A binder for the type IV pilus assembly protein PilZ faces a mixed surface: exposed strands carry greasy side chains, with acidic and basic residues close by. It has to cover nonpolar surface without stranding charges away from water.

Target sequence: MAQKGILSYSIENKQDLYAAYMPFLTNGGLFVPTKKSFKLGDEVLILLSLLGEERIAIPGQVAWITPLGSQHSISPGVGVHFADSPEGTQARNTISSLLAGMLESDKPTRTI

Starting binder, a helical miniprotein of 71 residues: SKKEDEKALEFARSILKDLEPEDLFDVVAYFMKRYPRLFERLYKIFMKYAEENGMADEFKAFAEKMRKENQ

Predicted complex (target, then binder):
């Protein structure tokens, strides 16, 4: 029987959002750091806070797993494919809008 | 459909296993808005959790707010 669970994630700035967002998934997705154990296809609910705003609940399915200890510098976590639902579509649209503003920025980053 | 309803309730029960008290209302809001036909069944599921965590009065008030918003 597939396990289901909650993933809480607070993203405080657009750079961290850009790093976590997975546009290559069909309906968009988000990489969420977690030590919780999941299986591919597990149904989850993400409680996401973007840029200090109130949390939104996003249903999704686990599409990727980075287990603890697979590589020395990779944090454990899961990639979550947003559900094809009003909440999932709204999450994709919201994130895309925030990152579109970032793509209009022409500021070089010296530290990277 | 009845199959979709039972899957939604199964999801809610599974979420309870991983639910922290601070997340209760965000989760309840999702389920009650997404599945308004299941309001009373969801109420019973989440009320048990709320009672176990000393949040029964707060949950009753929140659920009444959600009930009005669904009407």
């Amino acid at each position: 029987m597939a396990q289901k669970g909650i993933l809480s994630y607070s993203i405080e700035n657009k750079q961290d959002l850009y790093a976590a967002y997975m546009p290559f998934l069909t309906n968009g997705g988000l990489f969420v750091p977690t030590k919780k154990s999941f299986k591919l296809g597990d149904e989850v609910l993400i409680l996401l806070s973007l840029l200090g705003e109130e949390r939104i609940a996003i249903p999704g399915q686990v599409a990727w797993i980075t287990p603890l200890g697979s590589q020395h510098s990779i944090s454990p976590g899961v990639g979550v494919h947003f559900a094809d639902s009003p909440e999932g579509t709204q999450a994709r649209n919201t994130i895309s809008s925030l990152l579109a503003g970032m793509l209009e920025s022409d500021k070089p980053t010296r530290t990277i | 459909s009845k199959k979709e309803d039972e899957k939604a309730l199964e999801f809610a029960r599974s979420i309870l296993k991983d639910l922290e008290p601070e997340d209760l209302f965000d989760v309840v809001a999702y389920f009650m808005k997404r599945y308004p036909r299941l309001f009373e069944r969801l109420y019973k599921i989440f009320m048990k959790y709320a009672e176990e965590n000393g949040m029964a009065d707060e949950f009753k008030a929140f659920a009444e707010k959600m009930r009005k918003e669904n009407q």

Every structure and effect described here is computed by prediction rather than measured. Each round makes one or more replacements in the reference, meaning the best binder design so far.

## Round 1

Problem: True or false: relative to the starting design, p.Lys44Asp would favor binding.

Solution: False; predicted binding is about the same. This helix 3 position makes no steady target contact with either charge, which may explain why reversal is tolerated. The starting design remains the reference.

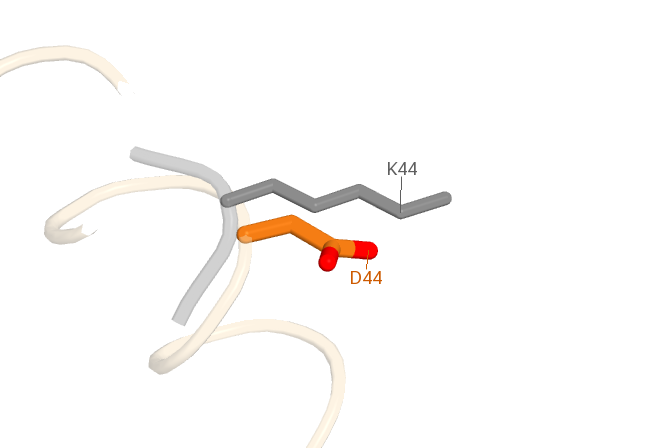
The p.Lys44Asp site, with the old side chain gray and the new one orange; target residues, blue in close-ups, are too distant to appear. Only one of the repeated predictions is pictured each time, with dashes for its possible hydrogen bonds; the text follows the consensus of the predictions, so the two can differ.

## Round 2

Problem: Is p.Glu10Asp/p.Lys33Arg/p.Tyr49Trp predicted to strengthen or weaken binding?

Solution: It is predicted to strengthen it, and all three replacements enter the reference. They lie in helices 1, 2 and 3, respectively, and preserve acidic, basic and aromatic character. None steadily touches the target before or after, so their contacts neither explain the gain nor single out a contributor.

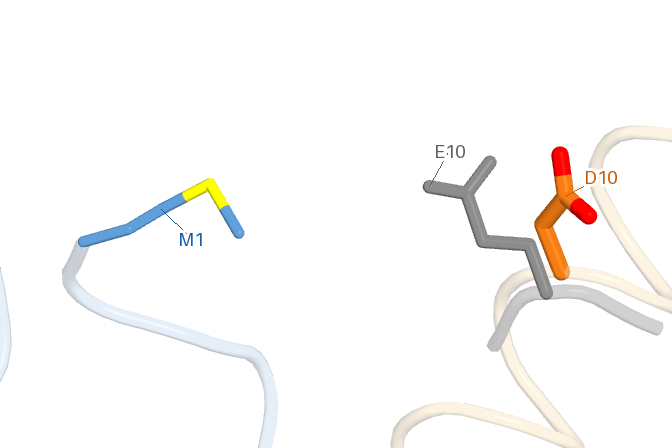
The p.Glu10Asp site with target Met1.

## Round 3

Problem: Is the p.Glu22Ser variant expected to be a stronger binder?

Solution: No, it should bind about as well, and the reference stays. Binder residue 22, in helix 2, hydrogen-bonds to target Arg55 through its backbone, which serine supplies just as glutamate does.

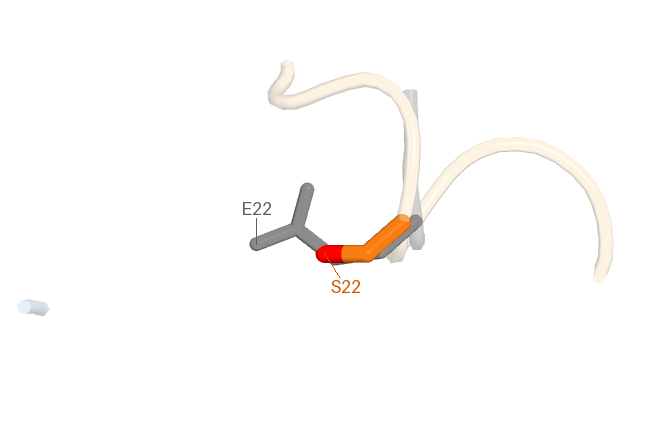
The p.Glu22Ser site, with no target residue near enough to draw.

## Round 4

Problem: Is p.Lys17Leu good or bad news for binding?

Solution: Neither; predicted binding holds level, and Lys17 stays. Neither side chain engages the target from this helix 1 position, so the added hydrophobicity apparently has nothing to cover.

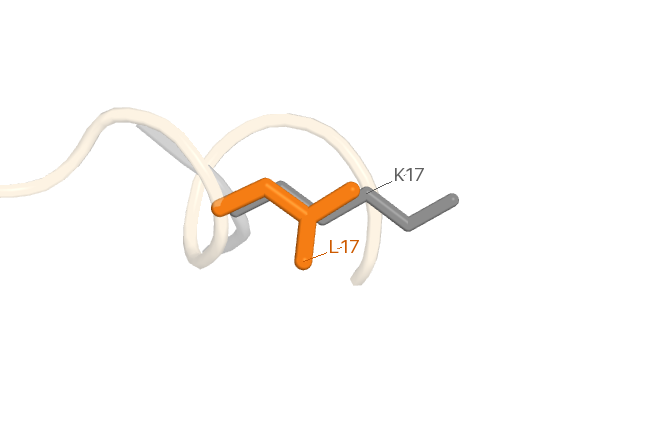
The p.Lys17Leu site, with no target residue in range.

## Round 5

Problem: After p.Tyr30Met, does the binder attach better than before?

Solution: No, it is predicted to attach far less well, so Tyr30 stays. From helix 2, tyrosine lies against target Leu45, Ala57, Pro59 and Glu87. Methionine keeps the first three but misses Glu87, and binder Asp26 loses touch with target Leu47. A broad, rigid ring probably fills this patch better than a flexible chain.

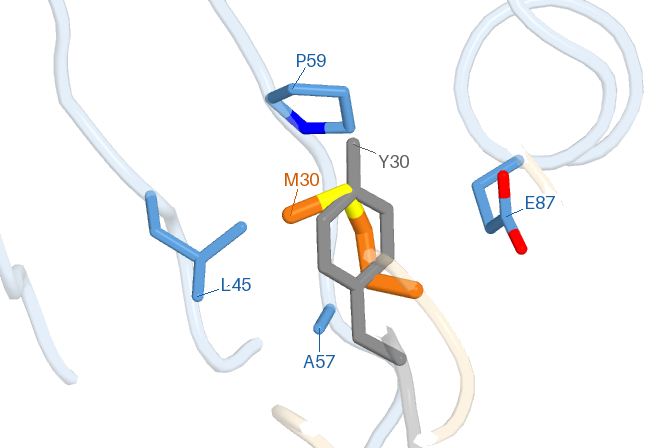
The p.Tyr30Met site with target Leu45, Ala57, Pro59 and Glu87.

## Round 6

Problem: Is p.Ile15Leu neutral as far as binding goes?

Solution: No, it is predicted to be beneficial, and Leu15 joins the reference. Isoleucine, in helix 1, touches target Gly5 and Ile6. Leucine adds target Lys4 and Leu45, and binder Phe11 now meets Leu45 too. Moving the branch one carbon outward seems to give a closer fit at the same size.

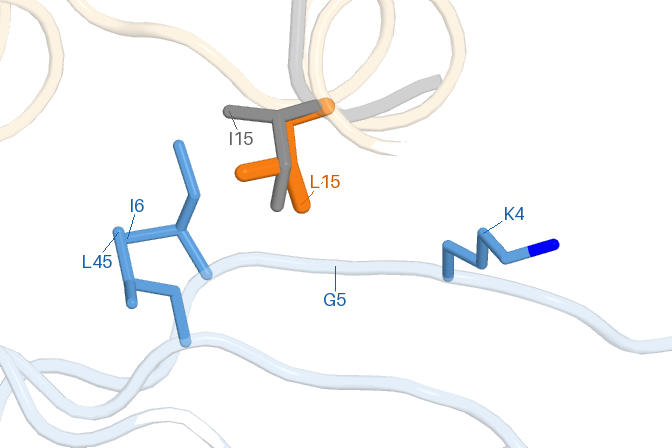
The p.Ile15Leu site with target Lys4, Gly5, Ile6 and Leu45.

## Round 7

Problem: True or false: relative to the reference, p.Phe11Val/p.Leu15Glu/p.Asp23Ser would favor binding.

Solution: False; predicted binding falls sharply, and the variant is dropped. In the reference, Phe11 and Leu15 cover target Leu45 and its surroundings, while helix 2 residue Asp23 forms a salt bridge with target Arg55. The variant has no reliable pose. Shrinking a ring, placing charge against nonpolar surface and removing an ion pair could each contribute.

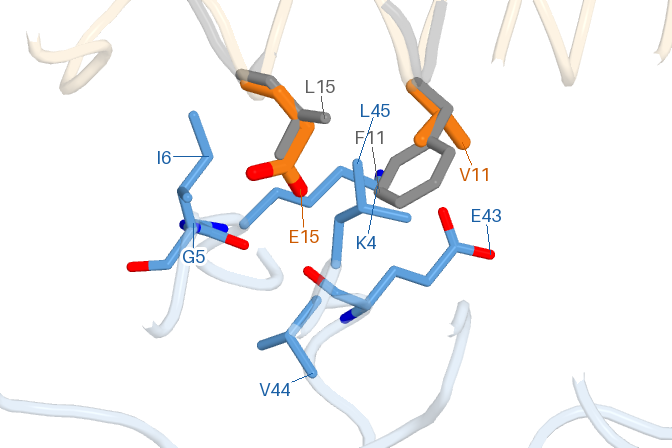
The p.Phe11Val/p.Leu15Glu sites, laid onto the earlier design's pose, with target Lys4, Ile6, Glu43 and Leu45.

## Round 8

Problem: Is p.Leu15Ile/p.Tyr43Arg/p.Asn70Leu predicted to strengthen or weaken binding?

Solution: It is predicted to weaken it, so the reference stands. Binder residue 15 gives up target Lys4 and Leu45, and binder Phe11 also loses Leu45. Binder positions 43 and 70, in helices 3 and 4, make no steady contact either way. Undoing round 6 is the likeliest cause.

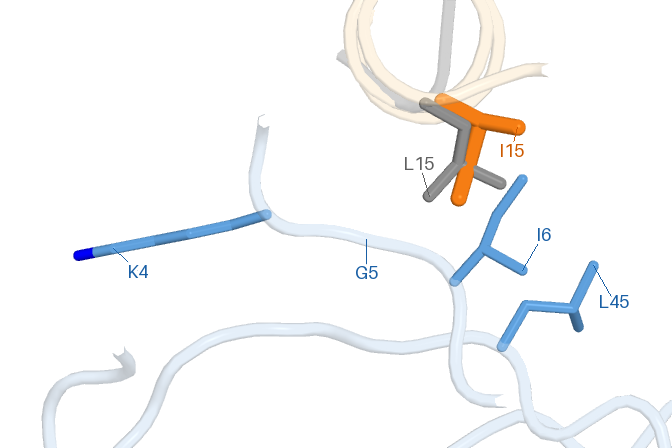
The p.Leu15Ile site with target Lys4, Gly5, Ile6 and Leu45.

## Round 9

Problem: Is the p.Tyr30Phe variant a stronger binder?

Solution: No, it is modelled to bind about as well, and Tyr30 remains. Phenylalanine keeps all four of tyrosine's partners, while binder Arg34 gains contact with target Pro86. Together with round 5, this suggests that the ring matters and the hydroxyl is dispensable.

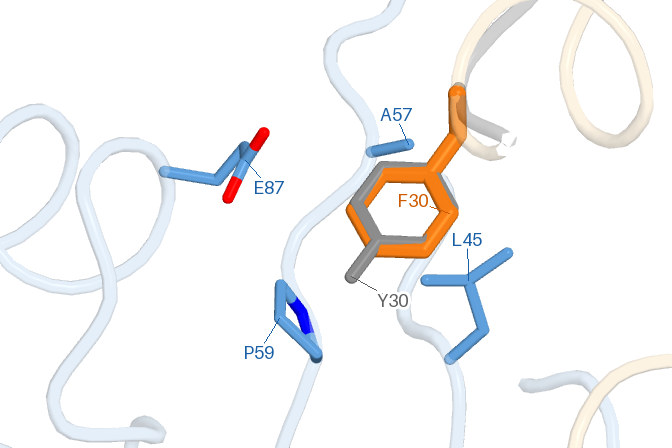
The p.Tyr30Phe site with target Leu45, Ala57, Pro59 and Glu87.

## Round 10

Problem: Is p.Leu19Tyr/p.Asp23Asn/p.Asp26Glu good or bad news for binding?

Solution: Bad news: predicted binding suffers greatly, and nothing is kept. Binder loop residue 19 still touches target Ile6, and Glu26 preserves the salt bridge from helix 2 to target Arg55. Asn23, however, trades its salt bridge to Arg55 for a hydrogen bond. The lost charge may matter, though so may the extra bulk at 19 and 26.

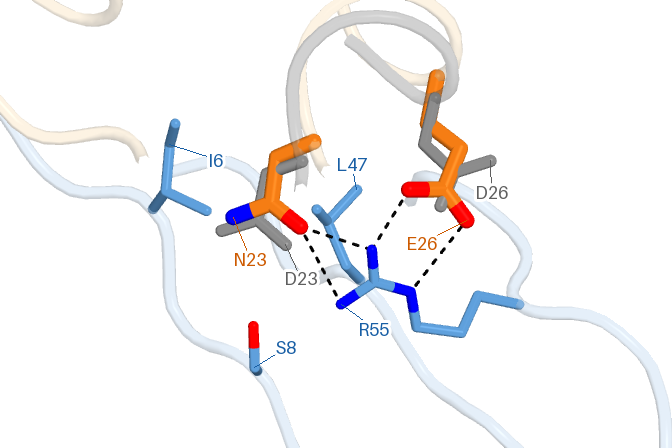
The p.Asp23Asn/p.Asp26Glu sites with target Ile6, Ser8, Leu47 and Arg55.

## Round 11

Problem: After p.Glu22Asp/p.Asp23Trp/p.Asp26Leu, does the binder attach better?

Solution: No, computed attachment is much poorer, and the reference holds. Binder Asp23 and Asp26 both rest on target Leu47 and pair with Arg55. The variant cannot be placed with confidence, but swapping both carboxylates for hydrophobic groups plausibly leaves that arginine without charge partners.

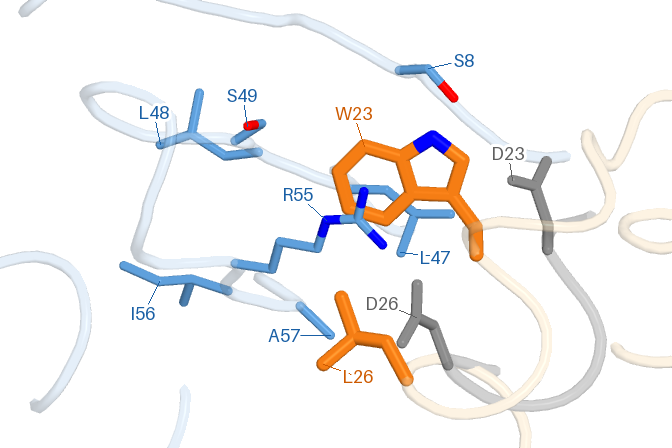
The p.Asp23Trp/p.Asp26Leu sites with target Ser8, Leu47, Arg55 and Ala57.

## Round 12

Problem: Is p.Lys65Arg a neutral change for binding?

Solution: Yes, it is predicted to be neutral and is not adopted. One positive side chain replaces another in helix 4, and neither holds a target contact.

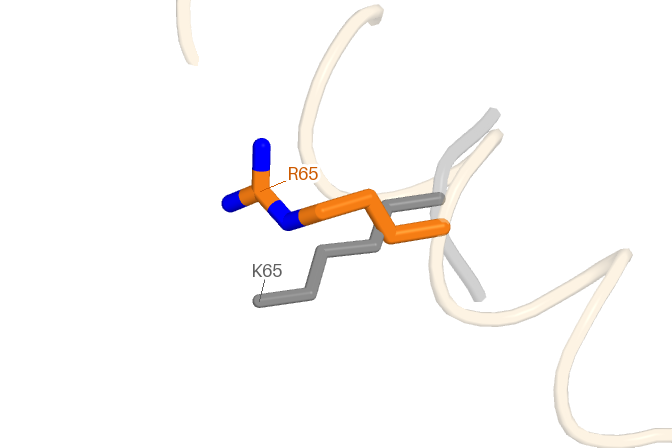
The p.Lys65Arg site, with no target residue nearby.

## Round 13

Problem: True or false: relative to the reference, p.Lys3Arg would favor binding.

Solution: False; modelled binding is essentially unaffected, and Lys3 stays. This position, early in helix 1, keeps its charge and remains outside the interface.

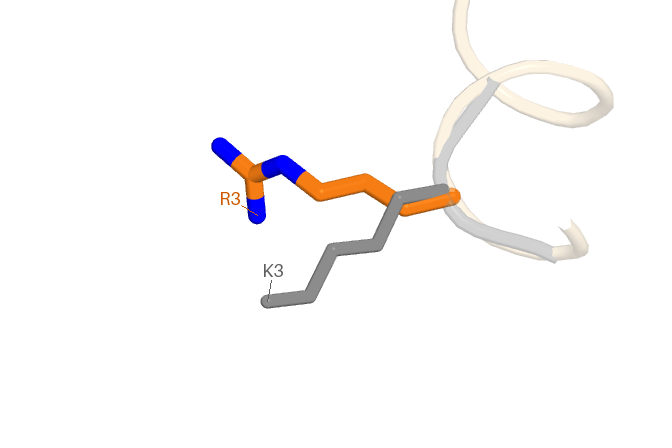
The p.Lys3Arg site, with no target residue in range.

## Round 14

Problem: Is p.Leu15Val predicted to strengthen or weaken binding?

Solution: It is predicted to weaken it greatly, so Leu15 stays. Valine keeps target Gly5 and Ile6 but misses Lys4 and Leu45. Binder Asp18 gains packing against target Ile6, while binder Asp26 loses target Leu47. Valine branches near the backbone like isoleucine and is a carbon smaller, so it probably underfills the site.

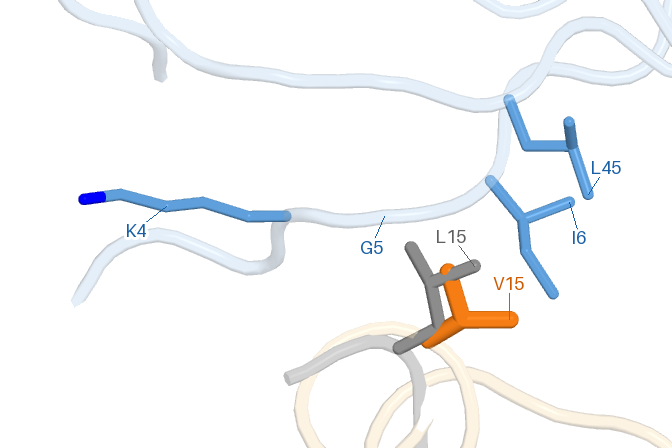
The p.Leu15Val site with target Lys4, Gly5, Ile6 and Leu45.

## Round 15

Problem: Is the p.Phe39Tyr variant a stronger binder?

Solution: No, its predicted binding is similar, and Phe39 remains. With or without the hydroxyl, this helix 3 ring has no lasting target contact.

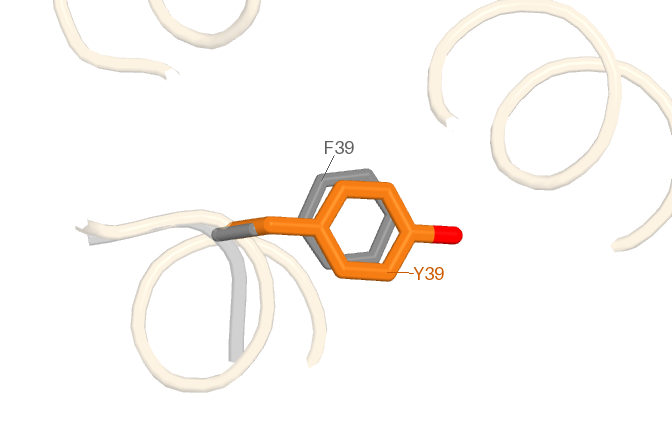
The p.Phe39Tyr site, with no target residue near enough to draw.

## Round 16

Problem: Is p.Asp23Thr/p.Asp26Asn/p.Val27Ile good or bad news for binding?

Solution: Bad news: computed binding drops steeply, and the reference stands. Both salt bridges to target Arg55 vanish, replaced by a hydrogen bond from Asn26. In helix 2, Ile27 adds target Ile6 and Leu47 to valine's contact with Leu45, while packing against Ile6 shifts from binder Leu19 to Asp18. Lost charge pairing is a plausible cause, though no replacement is tested alone.

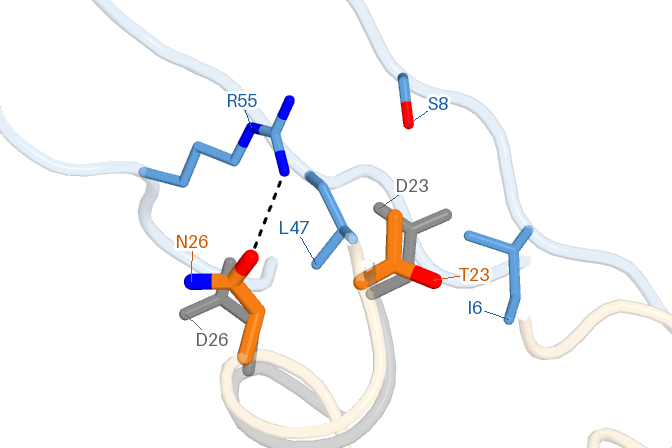
The p.Asp23Thr/p.Asp26Asn sites with target Ile6, Ser8, Leu47 and Arg55.

## Round 17

Problem: After p.Phe11Ile, does the binder attach better than before?

Solution: No, it is expected to attach far less well, and Phe11 stays. The helix 1 ring spans target Lys4, Glu43, Val44 and Leu45, whereas isoleucine only grazes Glu43. Hydrophobicity alone seems insufficient without the ring's reach and flat face.

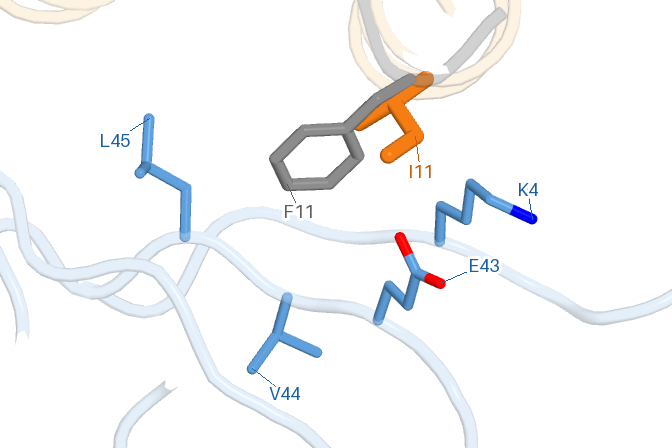
The p.Phe11Ile site with target Lys4, Glu43, Val44 and Leu45.

## Round 18

Problem: Is p.Leu15Tyr/p.Val27Met/p.Tyr30Trp neutral for binding?

Solution: No, it is predicted to be highly detrimental and is discarded. All three original side chains converge on target Leu45. Enlarging them together may overcrowd that patch, but without a dependable pose this remains an inference.

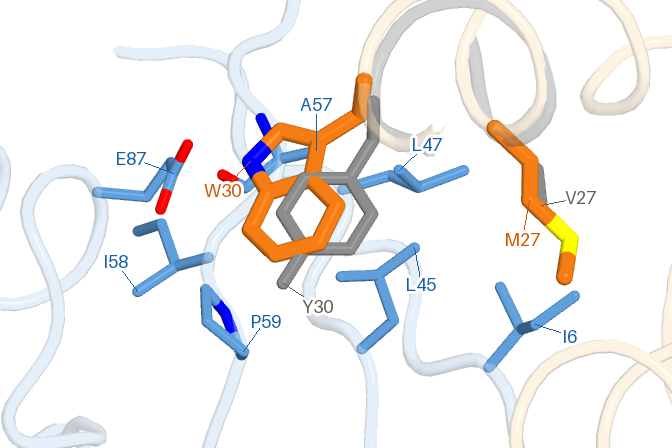
The p.Val27Met/p.Tyr30Trp sites, laid onto the earlier design's pose, with target Leu45, Leu47, Pro59 and Glu87.

## Round 19

Problem: True or false: relative to the reference, p.Glu40Asp would favor binding.

Solution: False; predicted binding hardly moves, and Glu40 stays. The helix 3 acid becomes shorter, and neither version steadily meets the target.

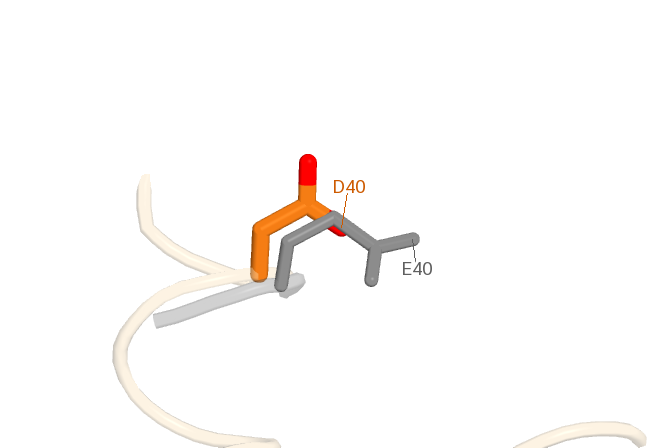
The p.Glu40Asp site, with no target residue nearby.

## The resulting design

The best design comes from round 6, carries p.Glu10Asp/p.Ile15Leu/p.Lys33Arg/p.Tyr49Trp and is predicted to bind far better than the start.

Final sequence: SKKEDEKALDFARSLLKDLEPEDLFDVVAYFMRRYPRLFERLYKIFMKWAEENGMADEFKAFAEKMRKENQ

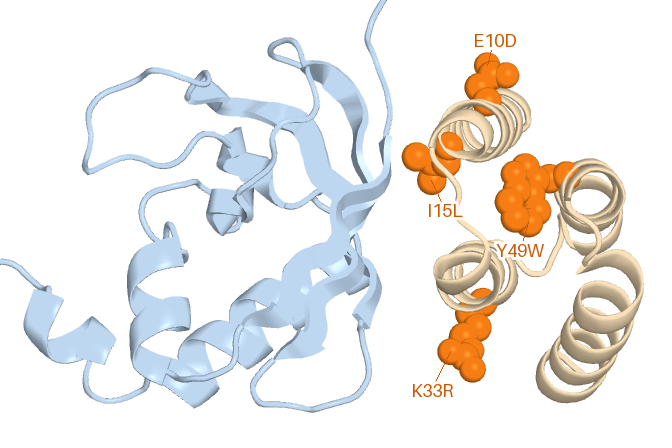
The whole final complex, target pale blue and binder pale orange, with side chains that differ from the start as orange spheres.

The predictions favor a closely fitted nonpolar cluster around target Leu45: phenylalanine at binder position 11, leucine at 15, and tyrosine or phenylalanine at 30. Binder Val27 completes the cluster but is never varied alone. They also favor aspartates at 23 and 26 facing target Arg55, although that evidence comes from combined replacements. At the edges, binder Asp18 pairs with target Lys36 and hydrogen-bonds to the Ile6 backbone, and binder Arg34 pairs with target Glu87; neither is tested.

Single replacements away from the interface do little for predicted binding. The changes to avoid, by these predictions, are losing the ring at 11 or 30, placing isoleucine or valine at 15, stripping negative charge from the pair facing Arg55, and enlarging several cluster residues at once.